The starting design is an 88-residue minibinder with three helices, set against DNA topoisomerase IV from an unclassified Flavobacteriaceae bacterium (possibly just one domain of it). All structures and binding effects here come from computer prediction, not bench experiments.

Target: MRLFFRFVLVFILFTACYTTERNCKPFQTGSYSFYTVVDGDTLSSRFVRNDSIEIDYFFATPDTANIRWVSDCECIVTKRNPLTFQEAKAVQMKILSTFEDGYIFEYNLVGDRSNVQRGRVKREME

Starting design: EEEEIIKAIKILIRLLKKLLKNKDDDDDDEIKLNVIFIAMKASPPLRRLARDKDERKYDNDDDDDDLGELIQEALVLIRQLRRRYFLR

Structure prediction before any mutation:
């Protein structure tokens, strides 16, 4: 019984080590950018987030969403002023991997995990 | 200002057209990593720009059809992309 309990404790410690690499709380707020490259041209945008809102900046046009964190790494994003039925649908976002300079995330419409997409953002220094 | 926005929309349209042509390659996540995210983030500001232009079009004789046409083309392509990746 004692040896079995010790082996269980060791396995738990190994799994804990793998999960500590994803510290999401520092990435719940701040300024971020993302980009892609098309035939040598760069298309980029940025956003800022605090505990409750995110403001996206694309084409010099701000767009505000409400943010609700349901766990350290997961939030629900709802547009504040949607212009279409599709924009009004809530989006679930999960941070998958964190790095010193940003994170990789996945997102899907709430209730629809059959269509999950990914992205990567870089943290901006203020 | 407007010239930088037009340039960015043209780049977006090229990106969207390339992505829609390559619909059979779902294994290439790294090339598409931010493309869909960018398209989804671009849609609301494009709709706002289109709405503002329509309001001004009634009061102005300005001949700025190029921006309006580019916005509408981009929005059509984003709708097609959304249907493919979000089951709409």

The binder's first helix lies along target Val38, Leu43 and Phe59. Its second rests Phe37 and Ile38 against target Phe34, and pairs Lys41 with target Glu54 and Asp56. Its third reaches target Tyr107 and Gln117. Every change below is in the binder.

How does p.Leu33Asp/p.Ile38Ala/p.Pro44Gly stack up against the starting design? Prediction: roughly level, so the start remains the running best. Ala38 gives up target Tyr35, Thr36 and Leu43 but keeps Phe34 and Phe58. Asp33 still meets target Arg118, and Gly44 gains a backbone hydrogen bond to target Glu87, perhaps offsetting the lost packing.

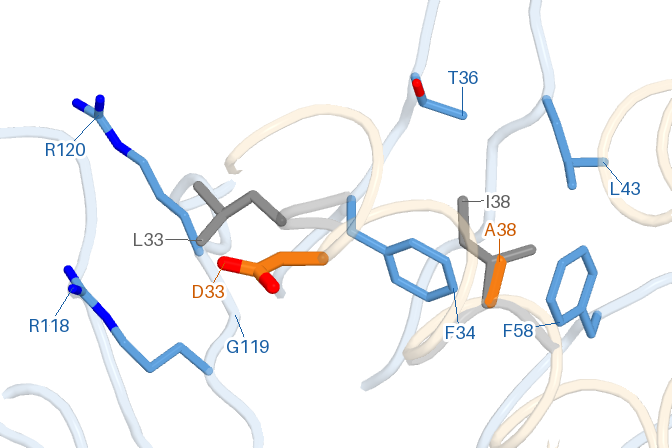
Binder p.Ile38Ala and p.Leu33Asp near target Phe34, Phe58 and Arg118, with old side chains gray, new ones orange and target residues blue. Dashes in these pictures mark polar contacts in a single prediction; the text counts only contacts that most of the models share.

Does p.Leu33Met/p.Ala42Asn/p.Arg51Glu favour binding or disfavour it? Prediction: neither, it seems. Asn42 trades target Phe59 for a hydrogen bond to the target's Ser44 backbone, possibly an even exchange. Met33 keeps target Arg118, and position 51 only grazes the target with either charge.

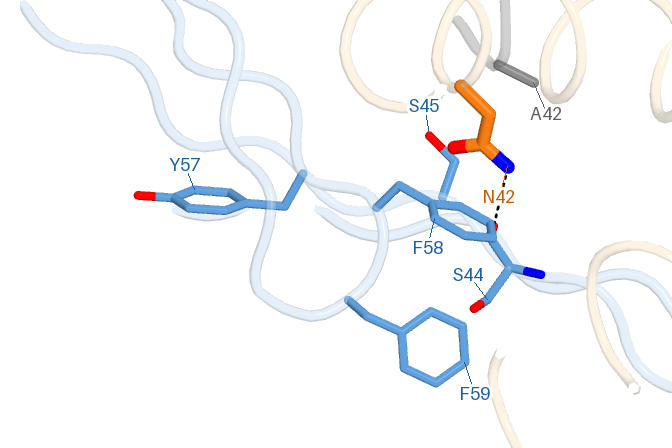
Binder p.Ala42Asn near target Ser44, Phe58 and Phe59.

What verdict would you give p.Arg47Lys/p.Arg48Gln/p.Arg82Lys? Prediction: unfavourable; binding goes down. Lys47 keeps the charge but loses arginine's salt bridge to target Glu87. Positions 47 and 48 both leave target Leu83, and Lys82 has no lasting partner. Loosening the hold on this target loop may be the cost.

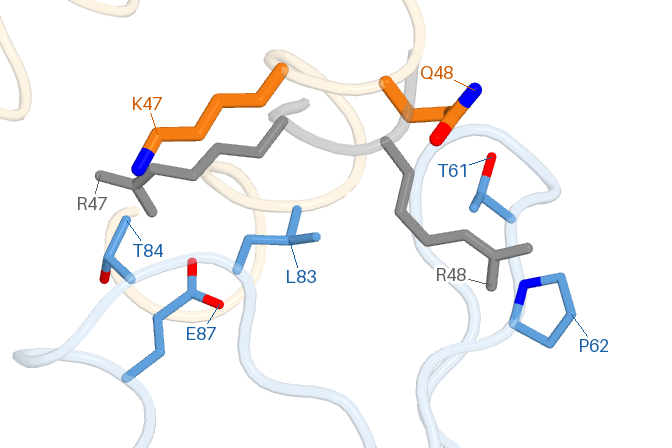
Binder p.Arg47Lys and p.Arg48Gln near target Leu83, Thr84 and Glu87.

Could you say whether p.Leu33Phe/p.Asn34Gly/p.Leu46Phe is favourable? Prediction: no, strongly unfavourable. Gly34 loses asparagine's hydrogen bonds to the backbone of target Tyr35 and Arg120, and glycine may also weaken the second helix. Phe33 stays on target Arg118, while position 46 shifts from target Phe59 to Phe58.

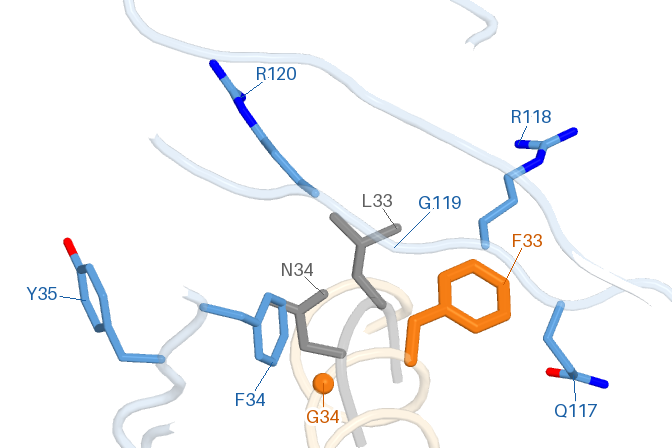
Binder p.Leu33Phe and p.Asn34Gly near target Tyr35, Arg118 and Arg120.

Is p.Ile5Leu/p.Leu33Val/p.Tyr85Gln an upgrade? Prediction: no, a downgrade. Leu5 and Gln85 keep their partners, target Phe59 and Gln117. The shorter Val33 hardly reaches target Arg118 and Gly119, and neighbouring binder Asn34 loses its hydrogen bonds, suggesting a poorer local fit.

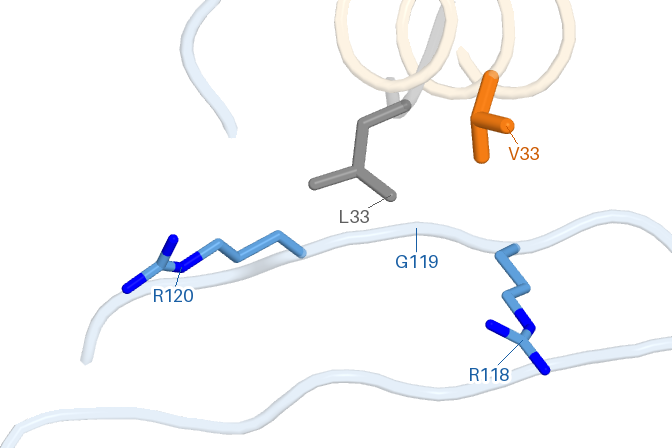
Binder p.Leu33Val near target Arg118, Gly119 and Arg120.

How does p.Pro45Gln/p.Leu49Gln/p.Arg88Met compare with the running best? Prediction: far behind it. The mutant cannot be placed reliably, so its contacts are unknown. Pro45 originally nestles against target Phe58, Phe59 and Thr61, with Leu49 nearby, and polar glutamines may suit that greasy patch poorly. Met88 removes a positive charge near target Lys89.

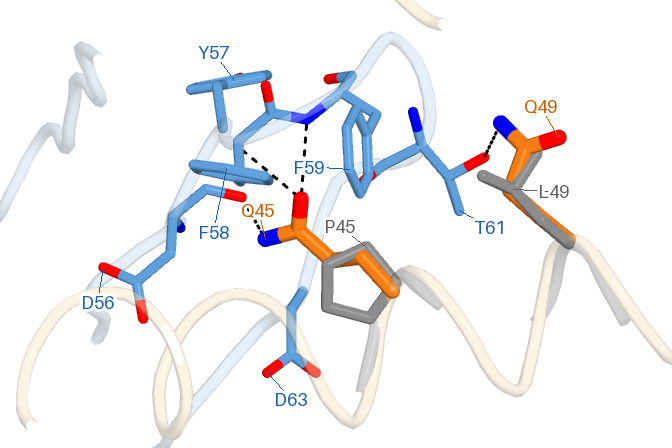
Binder p.Pro45Gln and p.Leu49Gln near target Phe58, Phe59 and Thr61.

Does p.Ala8Gly/p.Arg14Lys/p.Tyr85Phe help binding or hinder it? Prediction: neither, apparently. Lys14 preserves the salt bridge to target Asp41 and adds contact with target Val38. Gly8 and Phe85 ease away from target Phe59 and Gln117 respectively, with little net effect.

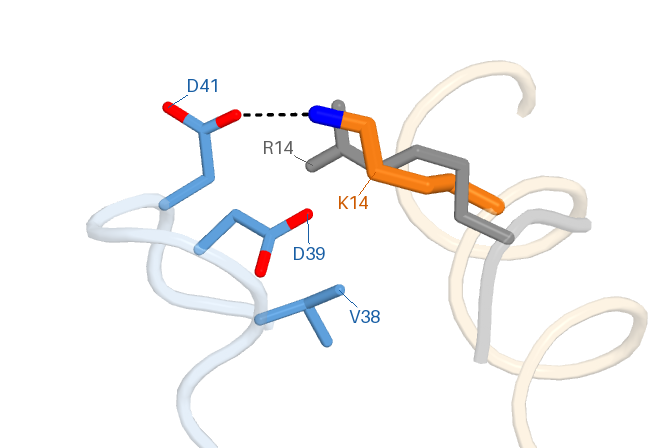
Binder p.Arg14Lys near target Val38, Asp39 and Asp41.

What is your verdict on p.Leu33Glu/p.Pro45Arg/p.Leu87Ala? Prediction: unfavourable; binding drops. Arg45 gains a salt bridge to target Asp56 but abandons target Phe59 and Thr61, so a charge pair may not replace proline's compact fit. Glu33 keeps target Arg118, and position 87 stays peripheral.

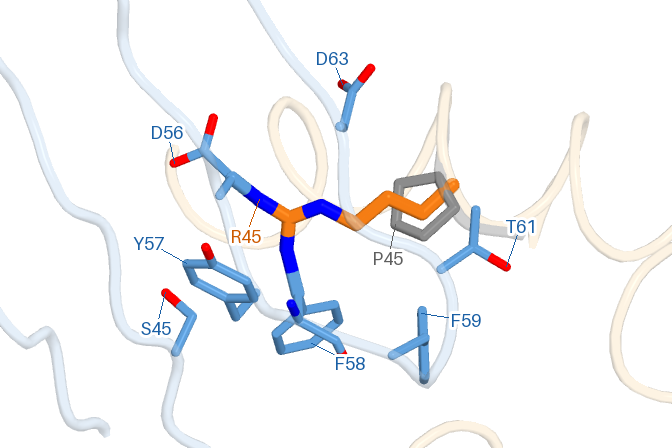
Binder p.Pro45Arg near target Asp56, Phe58, Phe59 and Thr61.

Would you call p.Ile36Lys/p.Phe37Gly/p.Arg48Ala favourable? Prediction: no, unfavourable. Gly37 removes the ring lodged among target Phe34, Phe105 and Tyr107, plausibly the main loss. Ala48 also draws back from target Leu83, while Lys36 retains target Gln117.

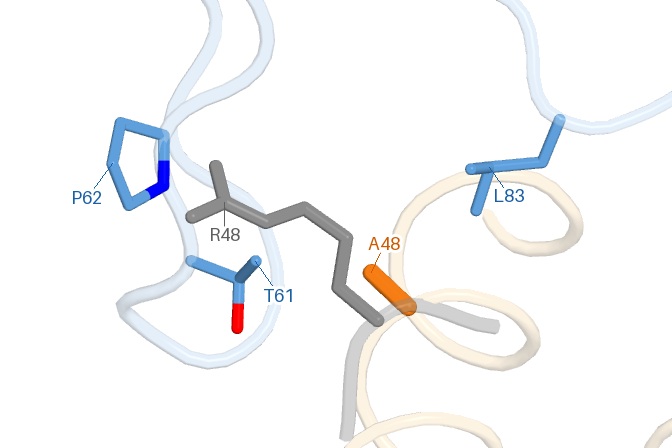
Binder p.Arg48Ala near target Thr61, Pro62 and Leu83.

Is p.Asn34Ser/p.Arg47Asn/p.Leu87Met an upgrade? Prediction: yes, an upgrade, and it becomes the running best. Asn47 keeps target Leu83 and swaps the salt bridge to target Glu87 for a hydrogen bond. Ser34 rests on target Phe34 without asparagine's bonds to the target backbone, so those appear dispensable. Met87 only skims target Asn115. The contacts do not clearly explain the gain.

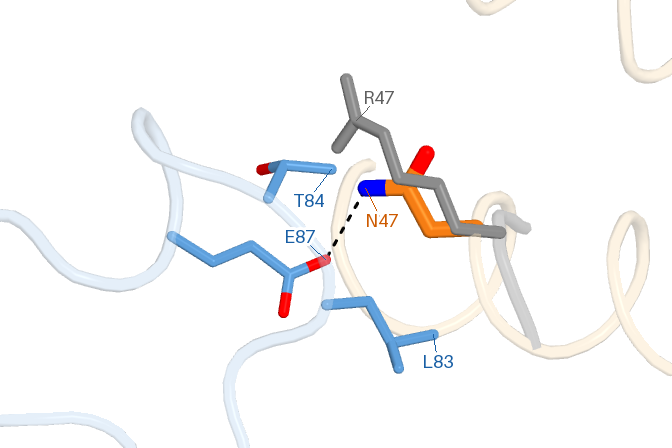
Binder p.Arg47Asn near target Leu83, Thr84 and Glu87.

How does p.Val35Tyr/p.Lys41His/p.Ala42Leu stack up against the running best? Prediction: behind it. His41 hydrogen-bonds to target Asp56 and Tyr107 but forfeits the salt bridges to target Glu54 and Asp56, an acidic pair that probably prefers a full positive charge. Tyr35 gains a backbone hydrogen bond to target Gln117, and Leu42 trades target Phe59 for Phe34.

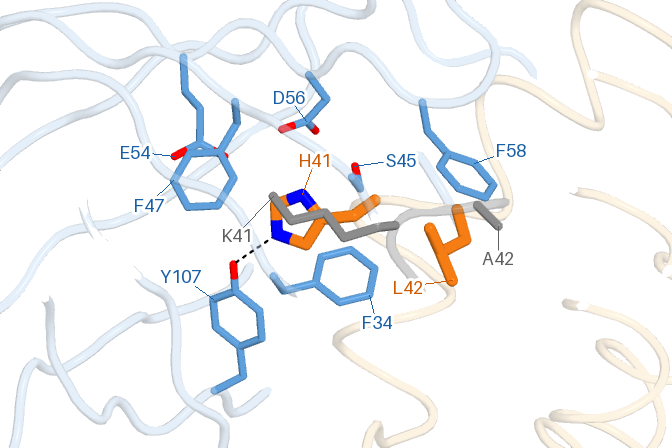
Binder p.Lys41His and p.Ala42Leu near target Glu54, Asp56, Phe58 and Tyr107.

Does p.Ile5Gln/p.Ile36Val/p.Ile38Ala favour binding or disfavour it? Prediction: neither, it seems. Gln5 keeps target Phe59 and adds a hydrogen bond to its backbone. Val36 recedes from target Gln117, and Ala38 retains only target Phe34. Again, bulk at position 38 looks optional.

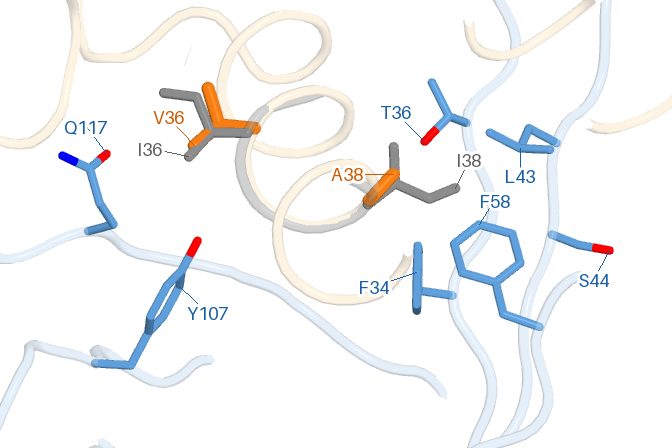
Binder p.Ile38Ala and p.Ile36Val near target Phe34, Leu43 and Gln117.

What verdict would you give p.Ile5Gln/p.Pro44Gly/p.Arg88Asn? Prediction: favourable; binding goes up, making this the running best. Gln5 again bonds to the target's Phe59 backbone. Gly44 eases off target Asp63 and Glu87, Asn88 sits clear, and binder Phe37 and Lys41 gain target Val121 and Phe47 respectively. The second helix may seat better, though no single change can take credit.

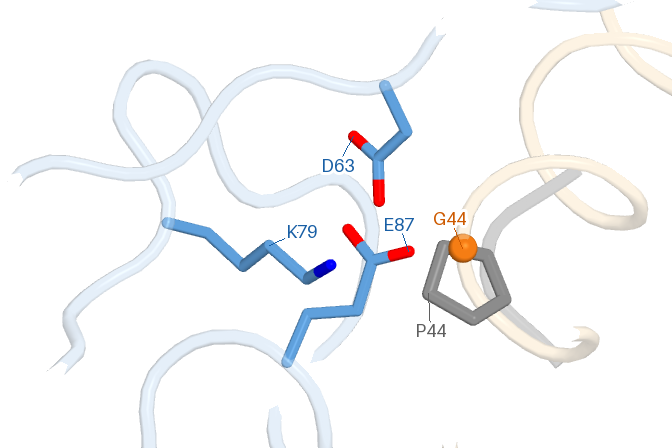
Binder p.Pro44Gly near target Asp63, Lys79 and Glu87.

Could you say whether p.Leu12Ile/p.Val35Ala/p.Lys41Phe is favourable? Prediction: no, highly unfavourable. Ile12 keeps target Leu43 and Phe59, and Ala35 gives up only a faint touch. Phe41, however, loses the salt bridges to target Glu54 and Asp56 and finds little else. As with histidine, the missing charge is the likeliest cause.

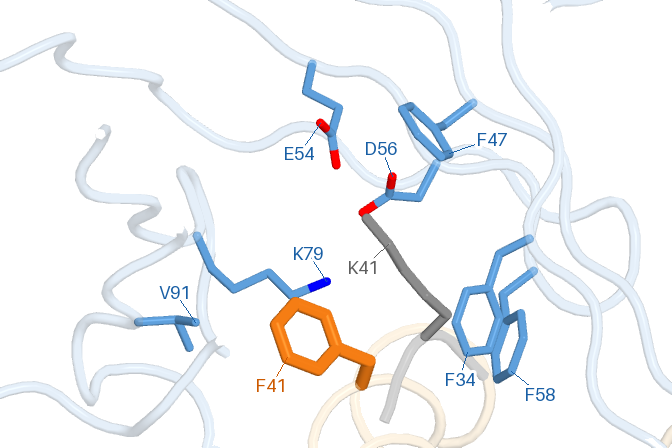
Binder p.Lys41Phe near target Phe47, Glu54 and Asp56.

Is p.Ala42Leu/p.Asp52Glu/p.Arg83Glu an upgrade? Prediction: yes, and it takes over as the running best. Leu42 contacts target Phe58, giving up Phe59, and binder Gln5 and Ala8 also gain that Phe58 ring, although Gln5 loses its hydrogen bond. Glu52 has no lasting partner and Glu83 merely brushes target Gln86. Repacking around target Phe58 may help, now with binder Lys41 intact.

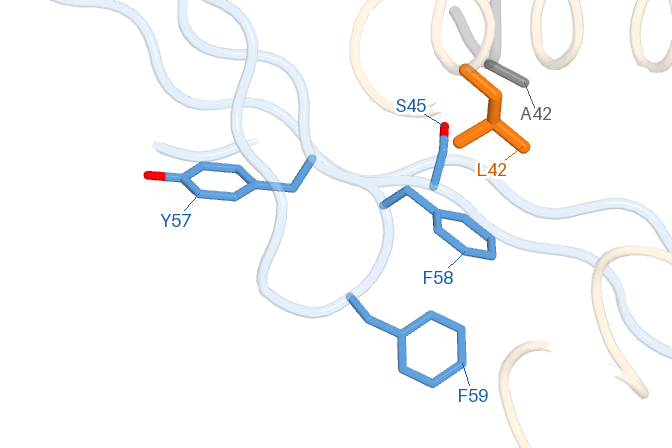
Binder p.Ala42Leu near target Phe58 and Phe59.

How does p.Ala8Asn/p.Asn47Pro/p.Met87Ile compare with the running best? Prediction: far behind it, with no dependable placement to read contacts from. Asn8 may crowd target Phe58 and Phe59, where alanine fits. Proline cannot supply Asn47's hydrogen bond to target Glu87 and may distort the helix. Position 87 has little contact to lose.

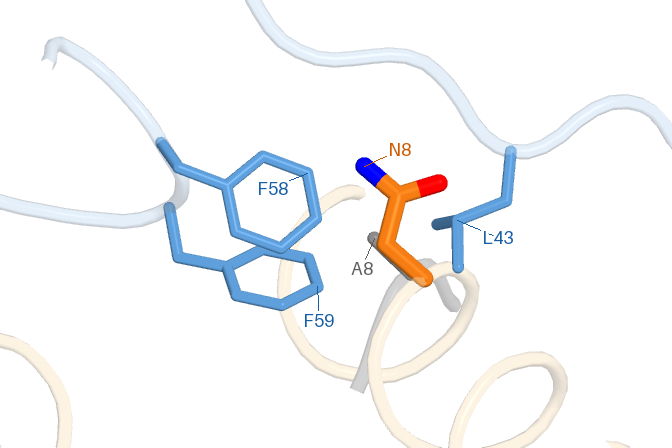
Binder p.Ala8Asn near target Leu43, Phe58 and Phe59.

Does p.Ile11Tyr/p.Leu15Val/p.Leu33Ile favour binding or disfavour it? Prediction: strongly disfavours it. Tyr11 and Val15 keep target Asp41 and Val38 respectively, and both add target Leu43, while position 33 remains marginal. Elsewhere, binder Pro45, Arg79 and Phe86 lose contacts, but this hardly accounts for so large a drop.

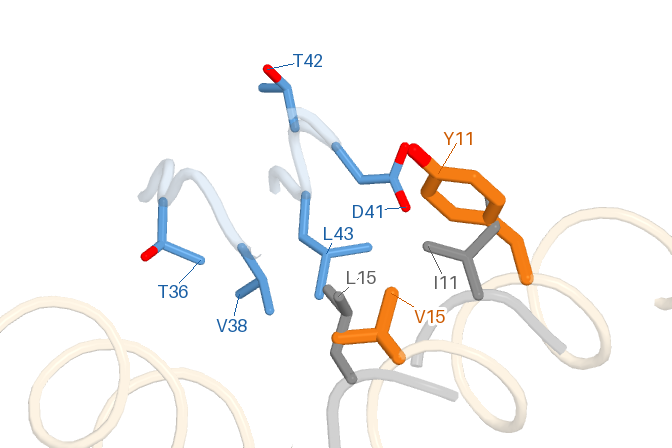
Binder p.Ile11Tyr and p.Leu15Val near target Val38, Asp41 and Leu43.

The overall best carries forward p.Asn34Ser/p.Arg47Asn/p.Leu87Met, then p.Ile5Gln/p.Pro44Gly/p.Arg88Asn, then p.Ala42Leu/p.Asp52Glu/p.Arg83Glu. It is predicted to bind far better than the start, with a confidently modelled interface.

Final design: EEEEQIKAIKILIRLLKKLLKNKDDDDDDEIKLSVIFIAMKLSGPLNRLAREKDERKYDNDDDDDDLGELIQEALVLIRQLRERYFMN

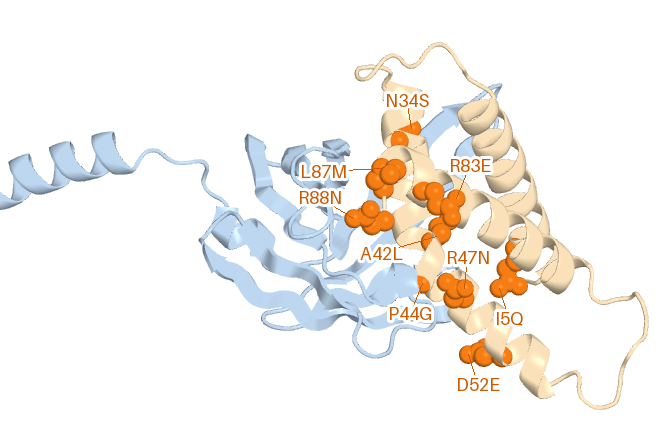
The final complex, with the target pale blue, the binder pale orange and side chains that differ from the start as orange spheres.

What does this target want? Since changes always come in groups, each preference is an inference. The predictions favour an aromatic ring at binder position 37, among target Phe34, Phe105 and Tyr107, and lysine at 41, facing target Glu54 and Asp56. Around target Phe58 they favour compact Ala8 and Pro45, with nonpolar support from Leu42, Leu46 and Leu49.

At the edges, they favour binder Asn47 hydrogen-bonding to target Glu87, Arg48 reaching target Asp63 and Leu83, and a positive residue at 14 beside target Asp41. Binder position 38 tolerates a smaller side chain.

The predictions argue against glycine at binder positions 34 or 37, proline at 47, long polar residues at 45 and loss of the charge at 41. They also warn that new contacts alone do not make a better design.